Variants of a minibinder against a Streptomyces SseB domain protein

The starting design is a 76-residue minibinder that lays two helices and a loop against its target, an SseB protein N-terminal domain-containing protein from Streptomyces. All structures and binding effects described here are computed predictions, not laboratory measurements.

Target sequence: MRPGPADPATPRPEDLRRAVGRFRRSEVLVPVVDDALLSVEAGGIRWLFAFTDDAALERFARARGEAVPERVPVFGARLLDQVIPRMGGPAGIAVDAGSPAGMVLPPVRGIVPDQVAVDAAEVTA

Starting design: MDDDFDEIYDFYEISYQSEEGHYLLFRNRTIRKMRKYSRKLGRPVTEEEKEAFKKLFYREFKEFMPFYRHVVKLEN

Predicted structure:
Amino acid sequence: MRPGPADPATPRPEDLRRAVGRFRRSEVLVPVVDDALLSVEAGGIRWLFAFTDDAALERFARARGEAVPERVPVFGARLLDQVIPRMGGPAGIAVDAGSPAGMVLPPVRGIVPDQVAVDAAEVTA
Amino acid sequence: MDDDFDEIYDFYEISYQSEEGHYLLFRNRTIRKMRKYSRKLGRPVTEEEKEAFKKLFYREFKEFMPFYRHVVKLEN
């Protein structure tokens, strides 16, 4: 492990755990388009979008030149523990996409349940 | 890094909020796919097969990076 304070541009593991914990306890806004949660595929992973407030969602929509979509409030823990495992393949979450605080939550151990993490131990194969 | 394409790096040493961290994430994932393929066949992958998995990794990472940069507000 690298010394933490000497490289502030690279978040440390404990910072990630804190960010995931904060996300899990947060009620976030998830866009709905055509009665489905908005998602995109990138790199063989399906990405849901979550926004910490309406301003973040509005900024995202405006940057895309689109109307602000309908959205549902969902706790981050429900997204990670219940929604992600039912996506039918590897899935992650983009949080506050297009803002200075934007981050991704990839489908790895410590973020999504182990059984749907792409780096989980090989149990079924 | 891409010379052997058979080593998995432990994620506890990787920051997921960096391009390097995501590079290793996608690389490790593809190596796991290759190992699963090898086990199903009951033999090591050929060099041609290994090259196909390398191409898959580079394609997936190349598709991911513009999305990642958009999410964290980095210009391509």

In the binder's first helix, Leu25 rests on target Pro106 and Val108, and Phe26 on target Gly43 and Ile45. In the second, Phe64 and Phe67 meet the target strands around Trp47, while Val71 lies against the segment from Ala94 to Val104. The loop before the helices brings binder Tyr16 to target Leu16, Pro106 and Val108. This design is the first running best.

1. What happens when binder Phe26 goes to Gln, Glu60 to Arg and Phe64 to Glu? Result: Predicted affinity is far lower, and the variant cannot be placed reliably on the target. Phe26 and Phe64 cover target Ile45 and Trp47, respectively, and Glu60 touches target Gly43. Trading two aromatic rings for polar groups probably costs hydrophobic packing, although the three effects cannot be separated.

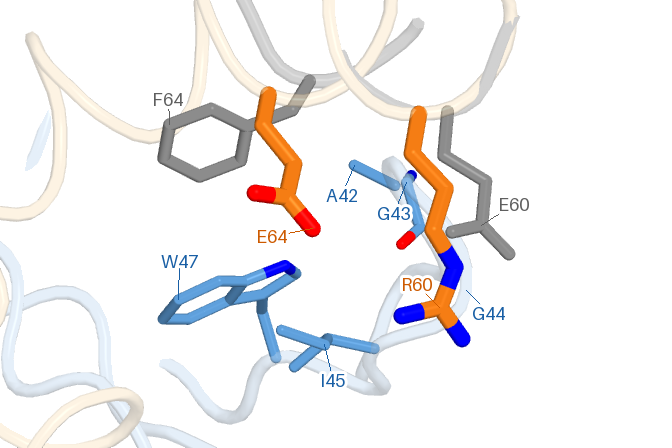
Phe64 to Glu and Glu60 to Arg, overlaid on the earlier pose near target Gly43 and Trp47, with old side chains gray, new ones orange and target residues blue. Throughout, dashed lines are the polar contacts of just the one model drawn; the description keeps to bonds found in a majority of the models.

2. How does the binder fare with Lys36 to Ser, Tyr68 to Ile and Val72 to Gln? Result: The set is computed to be strongly unfavorable. In the running best, Tyr68 leans on target Val104, Val72 grazes target Gly102 and Met103, and Lys36 has no lasting partner. The variant has no dependable pose, perhaps because the second helix fits less well.

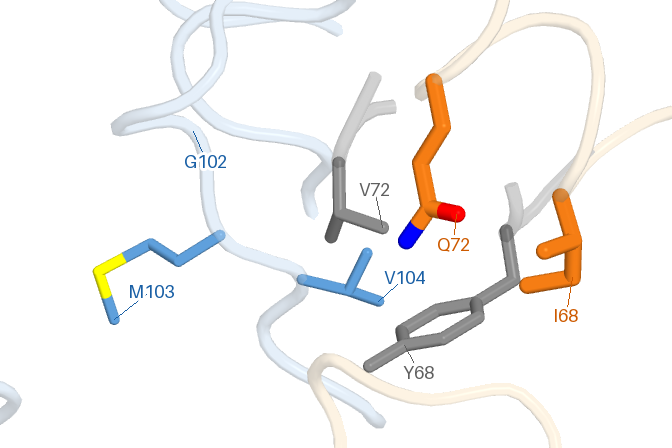
Val72 to Gln and Tyr68 to Ile beside target Gly102, Met103 and Val104.

3. What does Phe26 to Ile do in the first helix? Result: Predicted affinity is much lower, and the binding arrangement becomes uncertain. Ile is still hydrophobic, so the surface at target Gly43 and Ile45 may need the reach and flat face of a ring.

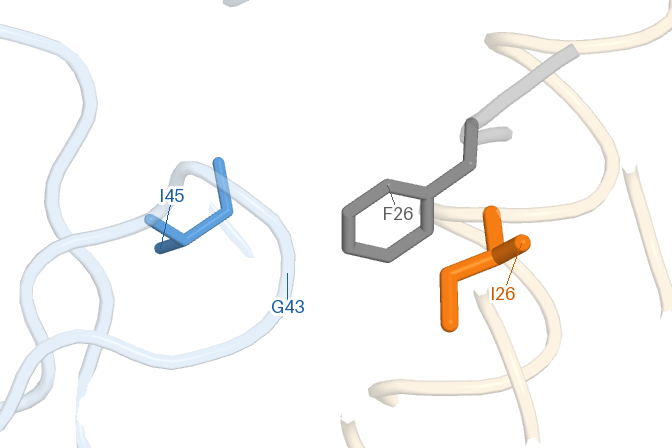
Phe26 to Ile beside target Gly43 and Ile45.

4. What follows from Val71 to Asn in the second helix? Result: This mutation is computed to be highly unfavorable, leaving no clear pose. Val71 nestles among target Ala94, Ala97, Met103 and Val104, and shares a backbone hydrogen bond with target Gly98. A polar amide probably suits these nonpolar neighbors poorly.

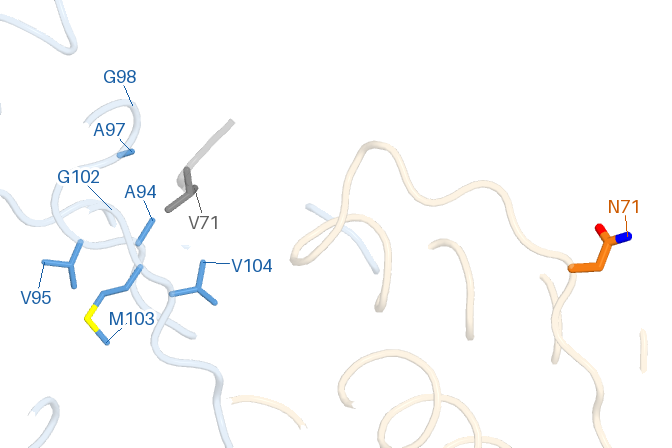
Val71 to Asn, overlaid on the earlier pose among target Ala94, Ala97, Met103 and Val104.

5. And Val71 to Ile? Result: Predicted affinity is again far lower, with no trustworthy placement. Ile keeps the nonpolar character and adds just one carbon, which suggests that space is tight here.

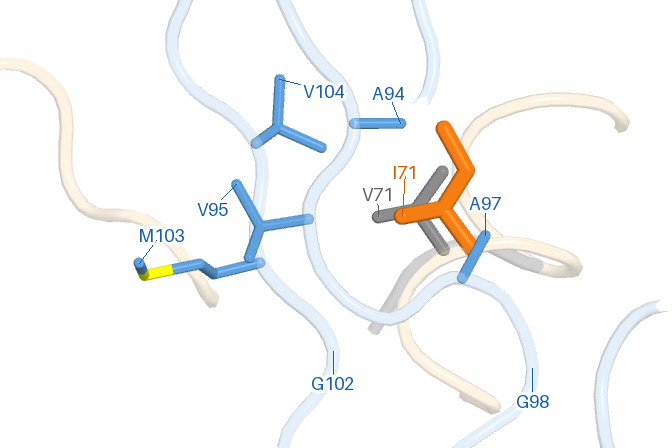
Val71 to Ile among target Ala94, Ala97, Met103 and Val104.

6. What is the effect of Glu63 to Thr in the second helix? Result: It is computed to be very unfavorable, and no convincing complex emerges. Glu63 only brushes target Ala42 and Gly43, so its contacts do not explain so large an effect.

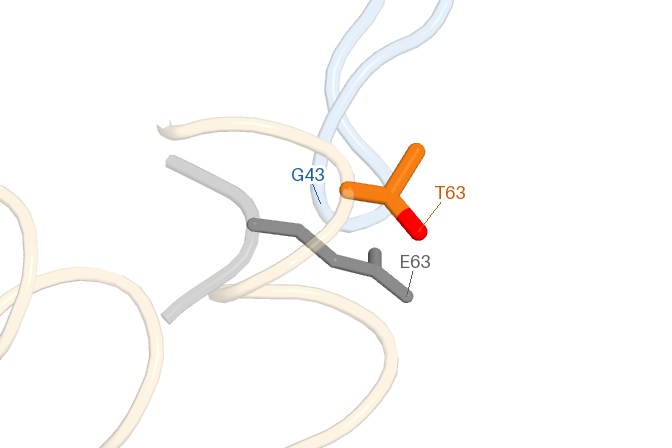
Glu63 to Thr beside target Gly43.

7. How does Val71 to Lys compare with the running best? Result: Predicted affinity is far lower, and the pose is unresolved. A long, charged side chain plausibly conflicts with both the size and the chemistry of the hollow by target Ala94 and Val104.

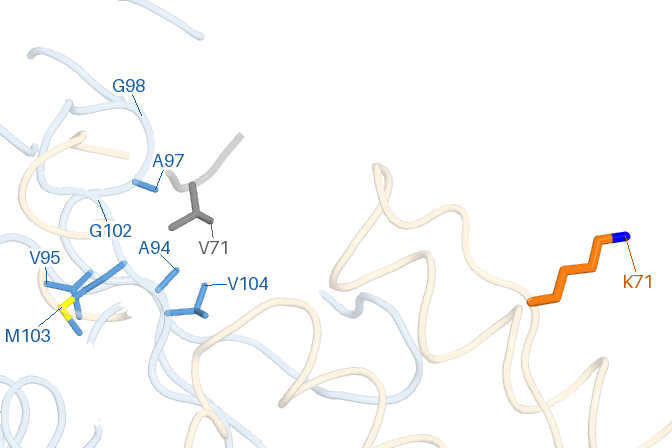
Val71 to Lys, overlaid on the earlier pose near target Ala94, Gly98 and Val104.

8. What does Leu25 to Val do in the first helix? Result: Predicted affinity is lower. Val keeps target Val108 but loses Pro106, probably because it is too short. Elsewhere, binder Gln17 leaves target Met103, and binder Arg32 gains a hydrogen bond to the backbone of target Ala120.

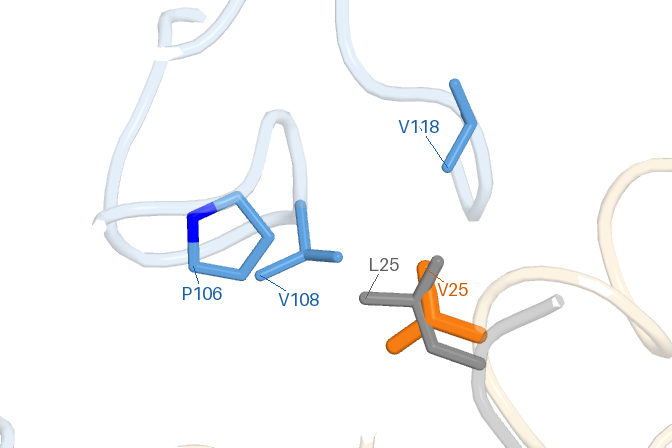
Leu25 to Val near target Pro106, Val108 and Val118.

9. What comes of combining Phe11 to His, Phe67 to Ser and Val71 to Asn? Result: The combination is computed to be strongly unfavorable and gives no reliable pose. Binder Phe67 spans target Val40, Ala42, Trp47 and Phe49, a patch Ser could hardly cover, while loop residue Phe11 merely skims target Val108. Val71 to Asn is very costly alone, so the share of the other two is unknown.

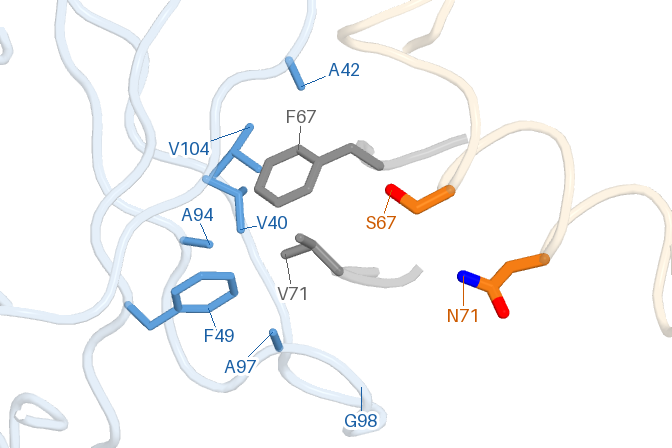
Val71 to Asn and Phe67 to Ser, overlaid on the earlier pose near target Val40, Phe49 and Ala94.

10. What if binder Ser15, Phe26 and Phe64 all become Leu? Result: Predicted affinity is much lower, and the binder's position is uncertain. In the running best, loop residue Ser15 hydrogen-bonds to the backbone of target Pro11, which a Leu side chain cannot do. Losing that bond, or the rings on target Ile45 and Trp47, could be responsible.

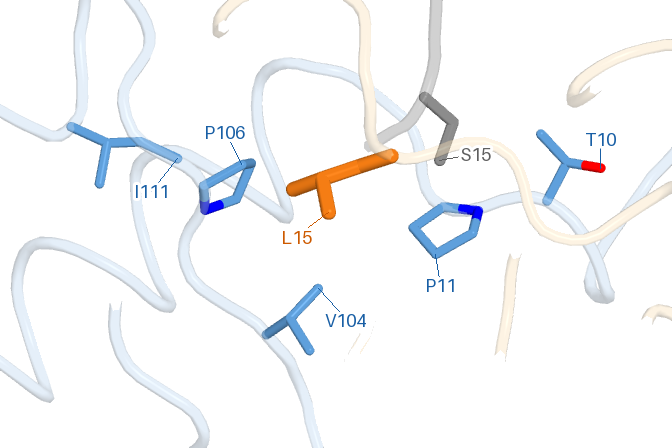
Ser15 to Leu, overlaid on the earlier pose near target Thr10, Pro11 and Pro106.

11. What happens with Glu60 to Asn in the second helix? Result: Predicted affinity is higher, and this variant becomes the running best. Both residues rest on target Gly43, so that contact does not explain the gain. A shorter, neutral side chain may sit more comfortably by this glycine loop.

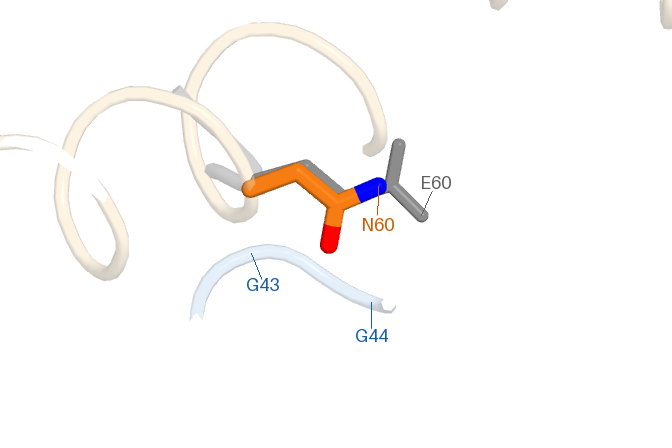
Glu60 to Asn beside target Gly43 and Gly44.

12. With Asn60 in place, what does Leu25 to Phe do? Result: Predicted affinity is about the same, and the mutation is not kept. The ring retains target Pro106 and Val108 and adds Ile45 and Val118. In the binder loop, Phe11 takes over target Val108 from Tyr16, and Tyr12 reaches target Arg17 and the Arg109 backbone. Broader contact need not raise predicted affinity.

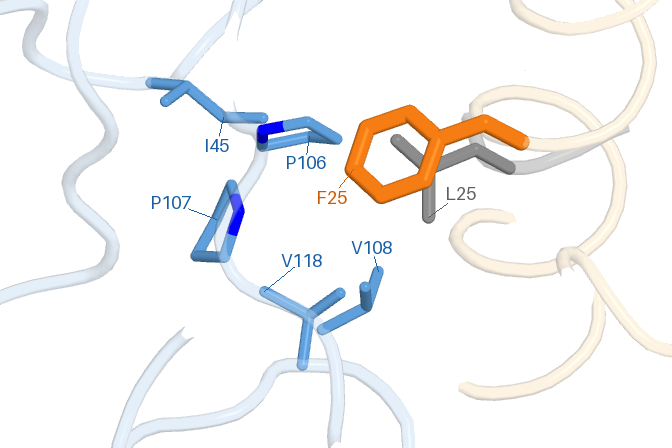
Leu25 to Phe among target Ile45, Pro106, Val108 and Val118.

13. How does Arg29 to Ile fare in the first helix? Result: It is computed to be unfavorable. Ile keeps target Val118 and adds Ile45, but gives up the hydrogen bond to the backbone of target Gly44. That loss may outweigh the added packing, which includes binder Phe11, Tyr12 and Ser15 on target Val108, Arg17 and Thr10, respectively.

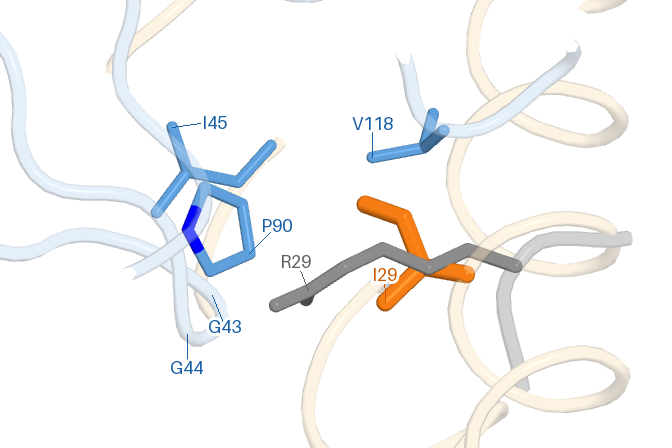
Arg29 to Ile near target Gly44, Ile45 and Val118.

14. What about Leu25 to Asn, Arg29 to Glu and Arg35 to Glu, all in the first helix? Result: Predicted affinity is far lower, with no well-defined pose. Asn would put a polar group on target Pro106 and Val108, and the Glu29 side chain cannot donate a hydrogen bond to target Gly44. Arg35 has no consistent contact, but the added negative charges may repel target Asp119 and Glu122. Any of these could contribute.

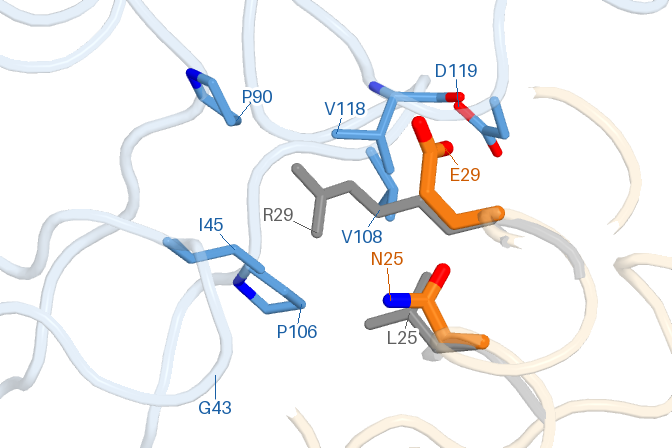
Arg29 to Glu and Leu25 to Asn, overlaid on the earlier pose near target Pro106, Val118 and Asp119.

15. What happens when Leu25 to Phe comes with the loop mutations Tyr12 to Asp and Leu74 to Gly? Result: The set is computed to be favorable, and all three join the running best. Phe25 extends from target Pro106 and Val108 to Ile45, Pro107 and Val118. Asp12 drops Tyr's faint touch on target Pro13, while Gly74 comes just within reach of target Gly98 and Ser99. Binder Val72 gains target Val104 and a backbone hydrogen bond with Gly98, binder Val71 trades target Ala94 and Ala97 for Phe49, and binder His22 leaves target Val104. Since Phe25 alone makes little difference, one or both loop mutations probably matter, perhaps with flexible Gly letting the helix end resettle.

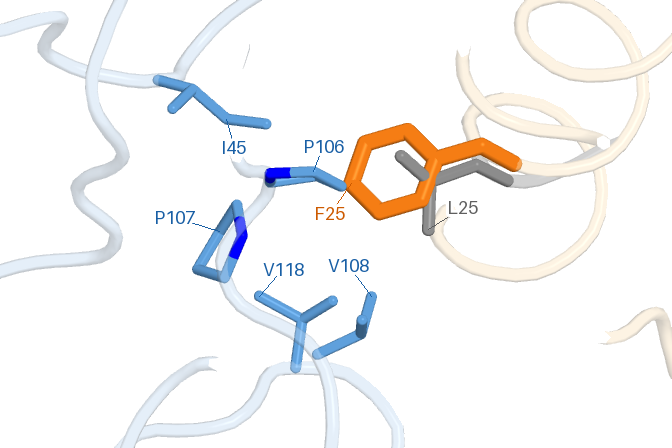
Leu25 to Phe among target Ile45, Pro106, Pro107, Val108 and Val118.

16. What does Arg32 to Leu do in the first helix? Result: Predicted affinity is higher, and the mutation is kept. Arg32 touches target Asp119 and forms a salt bridge with target Glu122, whereas Leu simply lies against Glu122. Binder Phe11 gains target Asp119, while binder Phe25 and Tyr68 lose target Pro107 and Val104, respectively. These contacts do not clearly explain the gain, though binder Arg35 pairs with Glu122 in this variant and may make Arg32 dispensable.

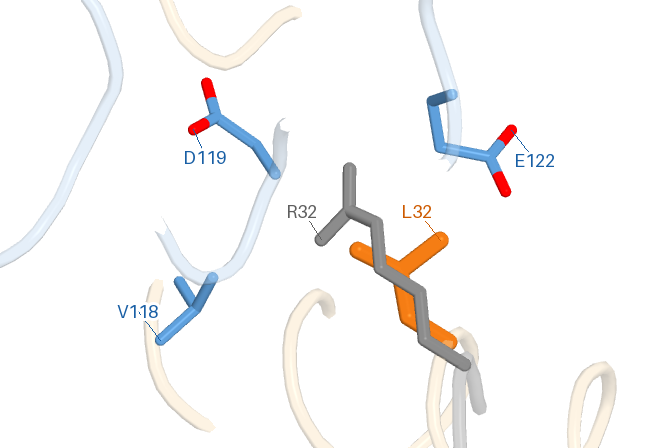
Arg32 to Leu near target Val118, Asp119 and Glu122.

The best design overall is variant 16, with far higher predicted affinity than the start. It carries Tyr12 to Asp, Leu25 to Phe, Arg32 to Leu, Glu60 to Asn and Leu74 to Gly.

Final design: MDDDFDEIYDFDEISYQSEEGHYLFFRNRTILKMRKYSRKLGRPVTEEEKEAFKKLFYRNFKEFMPFYRHVVKGEN

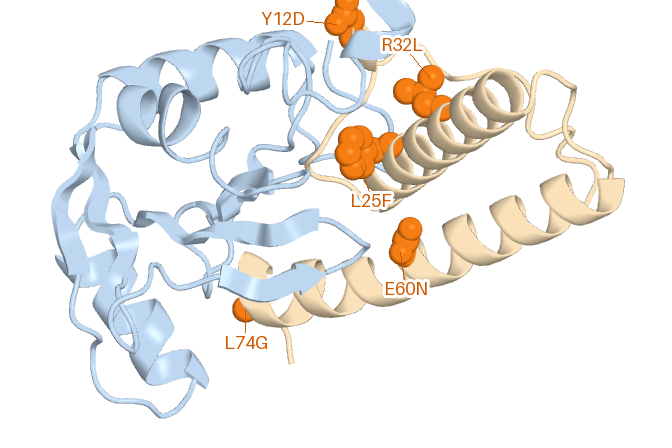
The final complex, with the target pale blue, the binder pale orange and side chains that differ from the start as orange spheres.

For this target, the predictions favor a hydrophobic binder face edged with hydrogen bonds to the target backbone. Binder Phe26 covers target Gly43 and Ile45, and binder Phe64 and Phe67 cover the patch around target Trp47, though of these only Phe26 is varied alone. Position 71 does best with small, nonpolar Val, in a stretch whose backbone pairs with target Gly98. Position 25 needs the reach of Leu or Phe to span target Pro106 and Val108.

Around this core, the predictions favor binder Arg29, Leu32, Asn60 and Glu63, plus Asp12 and Gly74 together with Phe25. They argue against replacing the core rings, making position 71 larger or polar, shortening position 25, and combining a polar residue there with added acids along the first helix.